The target is a DUF3006 domain-containing protein from Eubacteriales. The binder, an antibody Fv, is modelled against a site made of strands, their neighbouring loops and a short stretch of helix.

Target sequence: MKYAIDRFEEDIAVLQDDDGNCTDVKRALLPEDVRQGDVLIYENQKWRHDAQETSDRRKKVLSLQERILKKKK

Starting design: VH: EVQLVESGGGLVQPGGSLRLSCAASGFTFSNSIMVWVRQAPGKGLEWVAFIYGDGDRKYYADTMKGRFTISRDNSKNTLYLQMNSLRAEDTAVYYCTREDPINPGLDVWGQGTLVTVSS VL: DIQMTQSPSSLSASVGDRVTITCSASSSISSLYWYQQKPGKSPKPWIYRISTLASGVPSRFSGSGSGTDFTLTISSLQPEDFATYYCQHVSYSTYTFGQGTKVEIK

Co-folded model of the target and the binder:
């Protein structure tokens, strides 16, 4: 199960899983330098950053934003 | 199986001290946020303190006013609560509990240990 | 600090009744948990993050709410539902419980 960081509320990270369900994890349990939009997995009793999935998702968002801007009339 | 077992409760006079222990098993203790919650006889649940896995970051309820110290020994999988300057209103069952790392509620609770502060 | 106020403090109801317990926060919160505690026992997680039932919790239980007002509902009260229910908020630095609602069955 992959979780994306939706936002931070003080030192709580609001994560959203692939099914759209949210959970509220204390930031200190996450890898130190994570930020909004980063993708996490919970394995071996630790939260880990999935850097490849994060990069892939960010590339998709940028491409969509460029396409939307091009469709101005 | 995840288990928490508290010990160290008993009868103590006002002004006295007591150290509670909580033995943990069945999970990676050093990665877990651990919590003390108490319940006075016939009353509701009251949070006391919590501590991160590193043992350095600690938070206390305002009502404890520096009288209680939470600590942990990760090499022994044991959580502690040092209670000093005890008062009659500290009489309660003290529960050791754990924050769920994915869906943070308090998912595992010990059986509790009774502390009675009385002359 | 956020205060959590439960209503009612206690209630008596018949088997089969619909029971609603409320929990009000002193300011807006996004997340709230419920626990069930039976006499002489430790609390059990019951509802996670407003509406997600803990494992083994019967489907007659539900949770809802947003902002400052949250509810736990039992659609058809059963004898085994006799317990005290606590709401709880968690922040980065505190855990805050409501005072509890005792449910008695006649």

Heavy- and light-chain residues carry the prefixes H: and L:, while target residues have none. Numbering runs sequentially along each chain. All structures and outcomes here are computed, not measured, and each effect comes from comparing predicted interfaces. Every trial modifies the parent, meaning the best design so far.

## Trial 1: An isomer in CDR-H3

What does H:I102L do? The isoleucine rests against Y42 and W47, and its backbone hydrogen-bonds to T23.

Predicted binding is sharply reduced, and the variant cannot be placed reliably on the target. Leucine is similarly hydrophobic but branches farther from the backbone, so shape probably matters beside these rings.

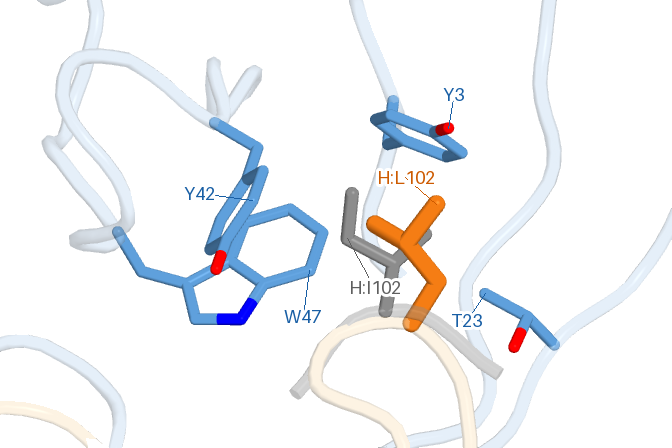
H:I102L near T23, Y42 and W47, with the old side chain gray, the new one orange and target residues blue. The close-ups each come from a single predicted structure, whose polar contacts are dashed; the text goes by what most predictions agree on, which may be fewer bonds.

## Trial 2: Tyrosines and a glutamate

How do H:I33Y, L:R49Y and L:Y92E fare together? H:I33 touches K26 and L29, L:R49 forms a salt bridge with D24, and L:Y92 lies against D11 and I12.

The variant scores far below the parent, with no dependable binding geometry. Losing the salt bridge or putting an acid beside D11 could each be costly.

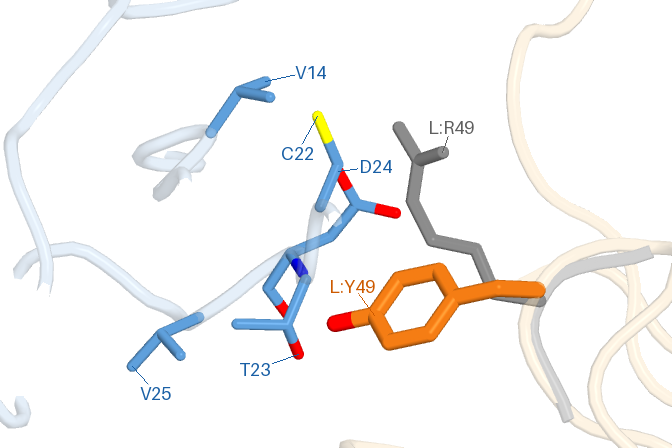
L:R49Y near C22, T23 and D24, overlaid on the parent's pose.

## Trial 3: Moving hydroxyls

What follows from H:F27Y, L:Y92F and L:Y95T? H:F27 grazes Q45, L:Y92 meets D11 and I12, and L:Y95 hydrogen-bonds to K26.

Predicted binding drops steeply, leaving the placement uncertain. Threonine may be too short to reach K26, though the other changes could contribute.

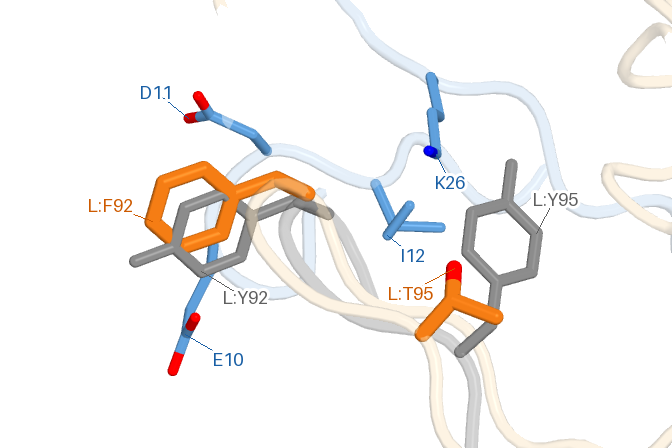
L:Y92F and L:Y95T with D11, I12 and K26.

## Trial 4: Tryptophan facing lysine

What happens with H:F27S, H:E99W and L:S31N? H:F27 brushes Q45, H:E99 makes a salt bridge with K26, and L:S31 hydrogen-bonds to D24.

This combination lands far below the parent, without a trustworthy pose. Tryptophan adds bulk and removes the charge that pairs with K26, one plausible cause among several.

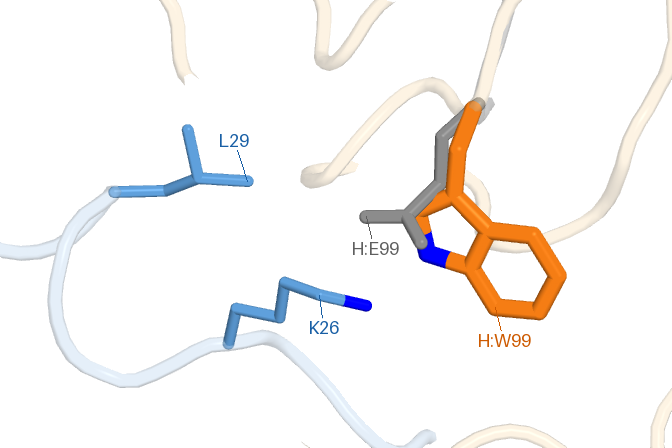
H:E99W near K26 and L29, overlaid on the parent's pose.

## Trial 5: Proline out, proline in

How does the design respond to H:P104N, L:S31I and L:V90P? H:P104 and L:S31 both contact D24, while L:V90 only skims K26.

Predicted binding is greatly reduced, and no clear docking emerges. Isoleucine cannot supply serine's hydrogen bond, and the proline changes may reshape both CDR3 loops.

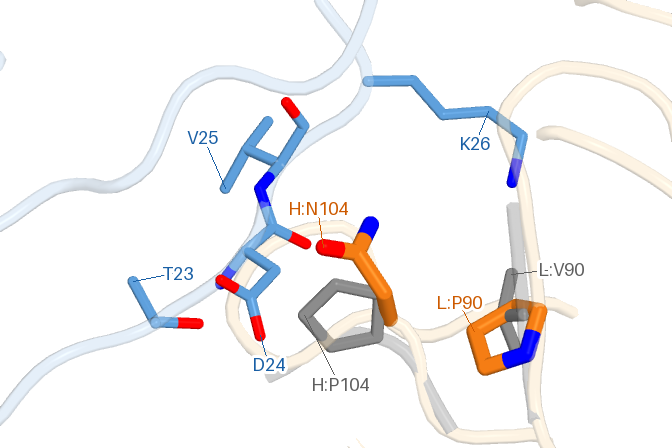
H:P104N and L:V90P near D24 and K26, overlaid on the parent's pose.

## Trial 6: Leucines and a lysine

What comes of H:F27L, H:I33L and H:F50K? H:F27 sits marginally against Q45, H:I33 touches K26 and L29, and H:F50 leans on K26.

The design scores far below the parent and has no reliable placement. The new lysine might repel K26, but its effect cannot be separated from the leucines'.

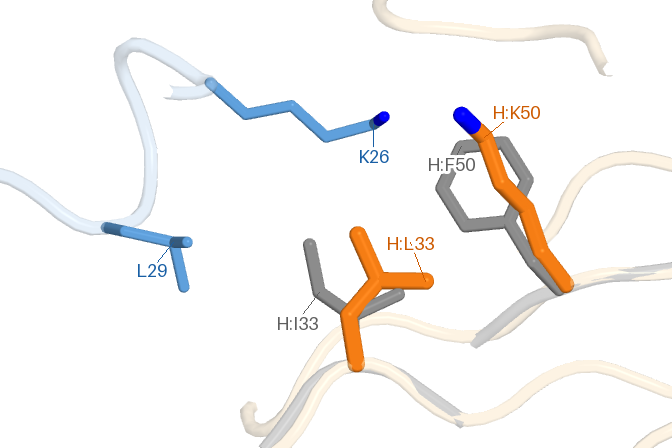
H:I33L and H:F50K near K26 and L29, overlaid on the parent's pose.

## Trial 7: An amide at H:101

What does H:P101N do alone? The proline lies against Y42, and its backbone hydrogen-bonds to W47.

Predicted binding is essentially unchanged, so the parent stays. Asparagine keeps the Y42 contact, reaches L29 and hydrogen-bonds to the Q45 backbone. However, the bond to W47 goes, and H:I33 and H:F50 lose touch with K26. Gains and losses seem to cancel.

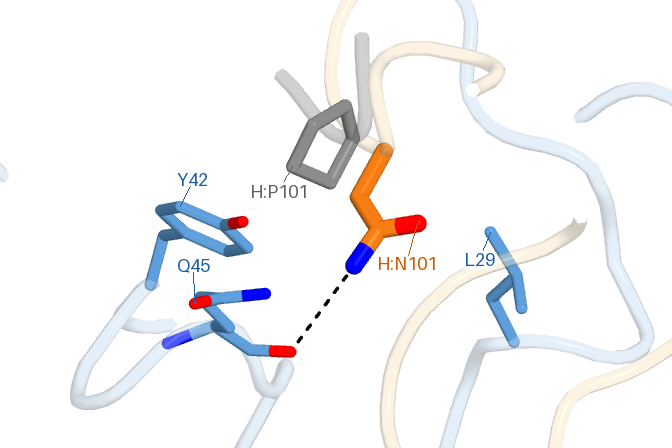
H:P101N with L29, Y42 and Q45.

## Trial 8: Reworking CDR-L3

Where do L:V90I, L:S91K and L:Y95F lead? All three original residues meet K26: L:V90 faintly, L:S91 through a backbone hydrogen bond and L:Y95 through a side-chain one.

The variant scores below the parent, and its pose is uncertain. Phenylalanine lacks the hydroxyl that bonds to K26, and lysine brings a like charge nearby. Either might hurt.

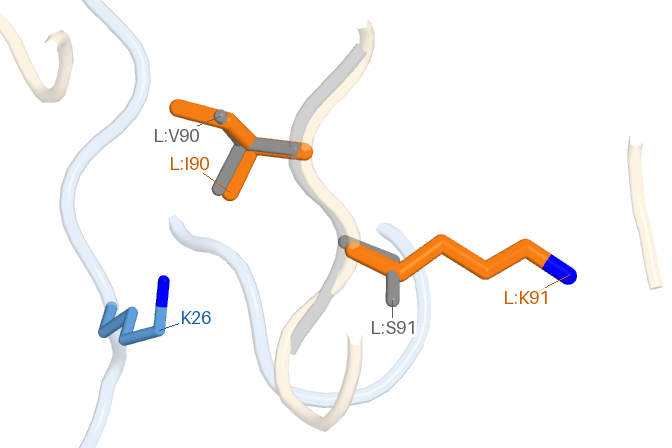
L:S91K and L:V90I near K26, overlaid on the parent's pose.

## Trial 9: A branched side chain at H:101

How does H:P101I fare? It replaces the same proline, which contacts Y42 and W47.

Predicted binding falls a long way, with no convincing placement. Since asparagine is tolerated, losing proline is unlikely to be the whole explanation. Isoleucine may crowd the spot, and its side chain cannot hydrogen-bond.

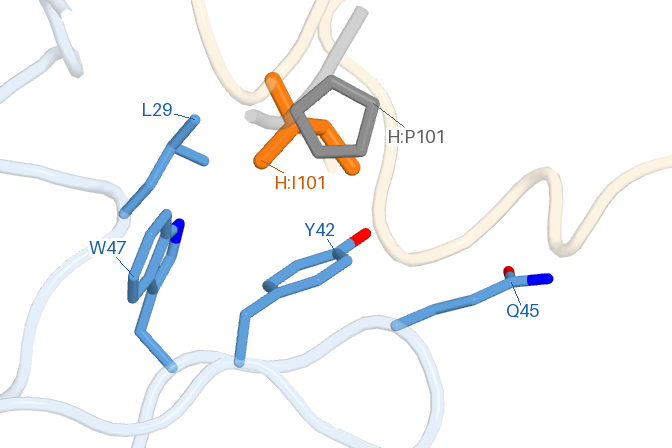
H:P101I with L29, Y42, Q45 and W47.

## Trial 10: Larger rings

What is the effect of H:I33W, H:P104Y and L:S31N? H:I33 touches K26 and L29, while the other two positions contact D24.

The result is far below the parent, and the docking is unresolved. The rings may be too bulky, but L:S31N, shared with trial 4, is also a suspect.

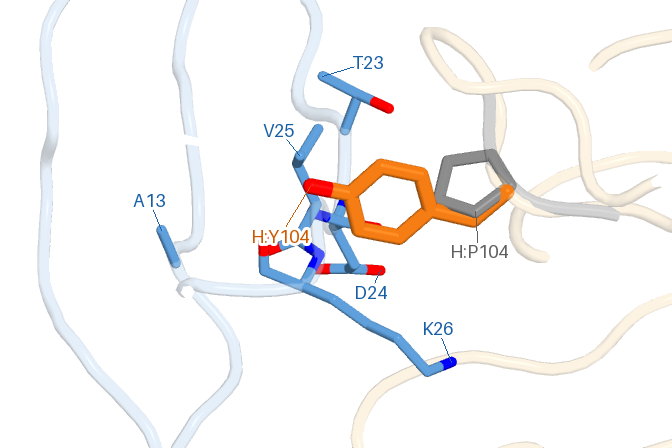
H:P104Y near D24, V25 and K26, overlaid on the parent's pose.

## Trial 11: Across the heavy-chain loops

What do H:N31I, H:R57G and H:P104A produce? H:N31 hydrogen-bonds to the Q45 backbone and touches K46, H:R57 grazes A28, and H:P104 rests on D24.

Predicted binding is much reduced, and the pose is in doubt. Losing the amide's hydrogen bond is a possible cause, as is loosening CDR-H3.

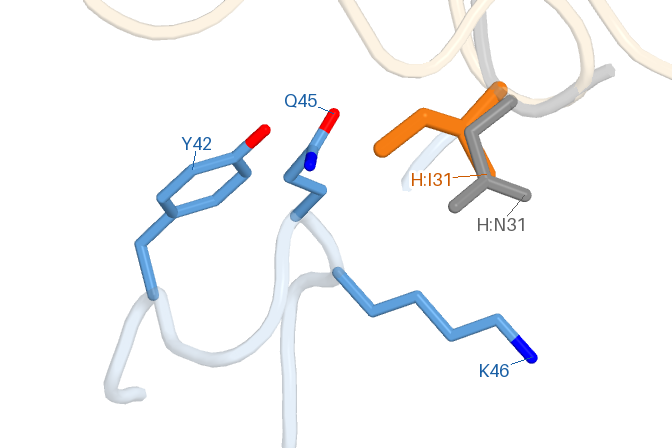
H:N31I near Q45 and K46, overlaid on the parent's pose.

## Trial 12: Serine to asparagine

What does L:S31N do by itself? The serine hydrogen-bonds to D24.

It scores far below the parent, with no reliable pose. Asparagine is polar too, so its size or geometry probably fits poorly here. This change could suffice to explain trials 4 and 10, which therefore say little about their other changes.

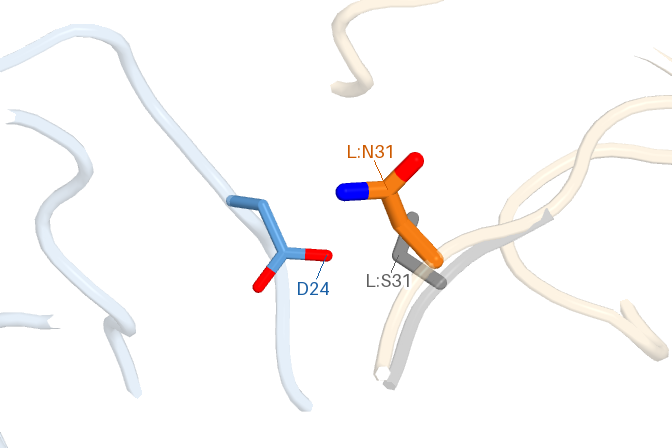
L:S31N beside D24, overlaid on the parent's pose.

## Trial 13: H:P101N in company

What happens when H:T28I and L:T52N accompany H:P101N? H:T28 hydrogen-bonds to Q45 through both backbone and side chain, H:P101 contacts Y42 and W47, and L:T52 has no steady target contact.

Predicted binding is improved, and this design becomes the parent, carrying all three changes forward. H:I28 keeps the backbone bond and nestles against N44 and Q45. H:N101 repeats its trial 7 contacts, H:S32 gains a hydrogen bond to Q45, and L:N52 stays clear of the target. Because H:P101N alone is neutral, closer packing at H:28 is a tempting explanation, but no variant isolates it.

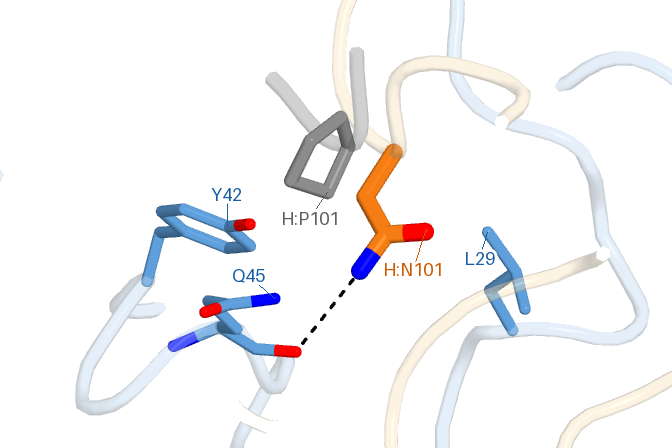
H:P101N with L29, Y42 and Q45.

## Trial 14: An acid in CDR-L1

How does L:S30D affect this parent? The serine hydrogen-bonds to E9.

The variant falls far below the parent and cannot be docked with confidence. Aspartate probably turns a hydrogen bond into repulsion, next to the acidic run of E9, E10 and D11.

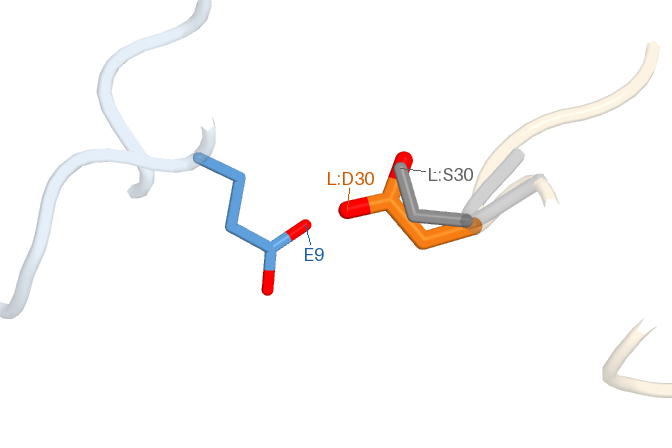
L:S30D beside E9, overlaid on the parent's pose.

## Trial 15: Methionine in CDR-H3

What does H:P104M bring? The proline's contact is with D24.

Predicted binding is greatly improved, and the change joins the parent. Methionine stretches across I12, D24, V25 and K26. H:F50 regains K26, and H:I102 recovers its backbone bond to T23. A long, flexible, nonpolar side chain likely fills space that proline leaves open. Asparagine, tyrosine and alanine appear here only alongside other changes, so the comparison with them is loose.

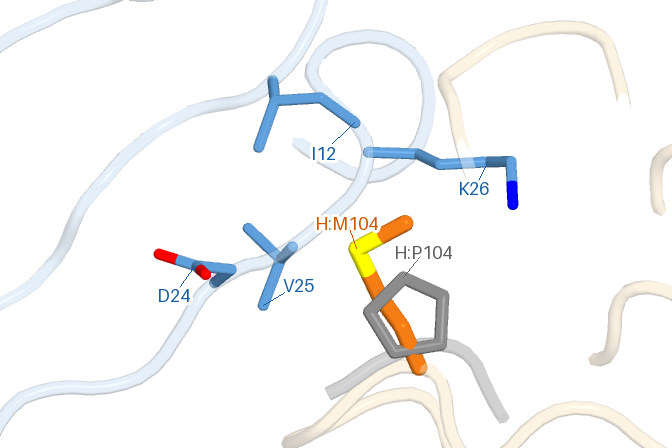
H:P104M with I12, D24, V25 and K26.

## Trial 16: Histidines and a leucine

How do H:F27H, L:R49L and L:Y92H turn out? H:F27 brushes Q45, L:R49 now hydrogen-bonds to T23 and the C22 backbone, and L:Y92 lies against D11 and I12.

They score far below the parent, with no dependable placement. Leucine cannot make arginine's hydrogen bonds, and histidine offers I12 less nonpolar surface, but the blame cannot be divided.

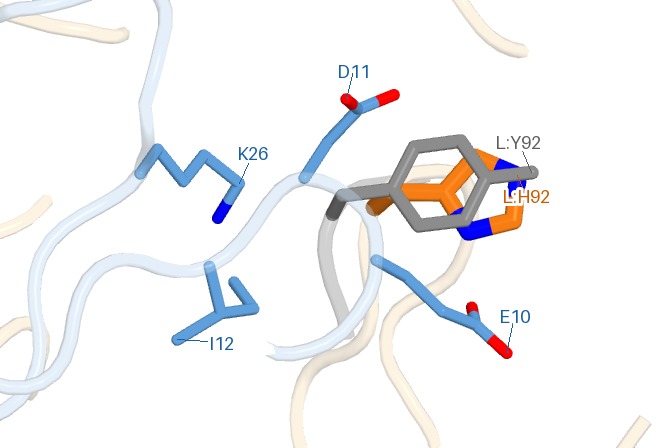
L:Y92H near D11, I12 and K26, overlaid on the parent's pose.

## What the target asks of a binder

The best design comes from trial 15 and carries H:T28I, H:P101N, H:P104M and L:T52N. It scores far above the start, with moderate confidence in its predicted interface.

Final design: VH: EVQLVESGGGLVQPGGSLRLSCAASGFIFSNSIMVWVRQAPGKGLEWVAFIYGDGDRKYYADTMKGRFTISRDNSKNTLYLQMNSLRAEDTAVYYCTREDNINMGLDVWGQGTLVTVSS VL: DIQMTQSPSSLSASVGDRVTITCSASSSISSLYWYQQKPGKSPKPWIYRISNLASGVPSRFSGSGSGTDFTLTISSLQPEDFATYYCQHVSYSTYTFGQGTKVEIK

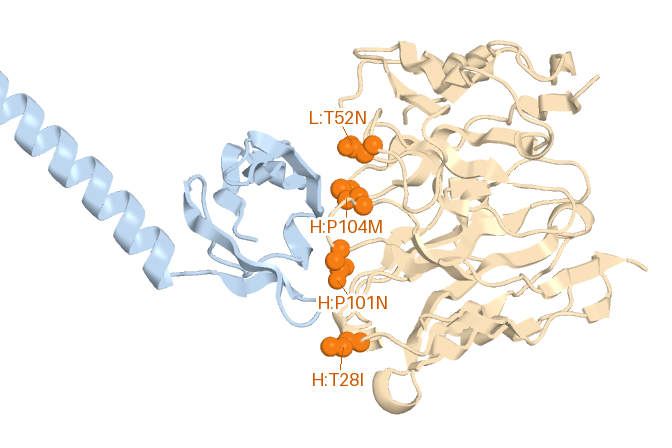
The final complex, with the target pale blue, the binder pale orange and the changed side chains as orange spheres.

The clearest preferences lie in CDR-H3. The predictions favor flexible, nonpolar methionine at H:104, spanning I12 and D24 through K26, and isoleucine over leucine at H:102, against Y42 and W47. H:101 accepts proline or a hydrogen-bonding asparagine, but not isoleucine.

In the modelled complex, K26 is the hub. It pairs with acidic H:E99, hydrogen-bonds to L:Y95 and the L:S91 backbone, and is flanked by aromatic H:F50 and H:Y52. Farther out, H:I28 and H:N31 hold Q45, L:R49 bonds to C22 and T23, and L:Y92 covers D11 and I12. The evidence for these residues comes from contacts and combined changes, so it is less firm.

In CDR-L1, the predictions favor small, neutral serines: avoid aspartate at L:30 and asparagine at L:31. More tentatively, they argue against adding positive charge near K26 or removing its polar partners.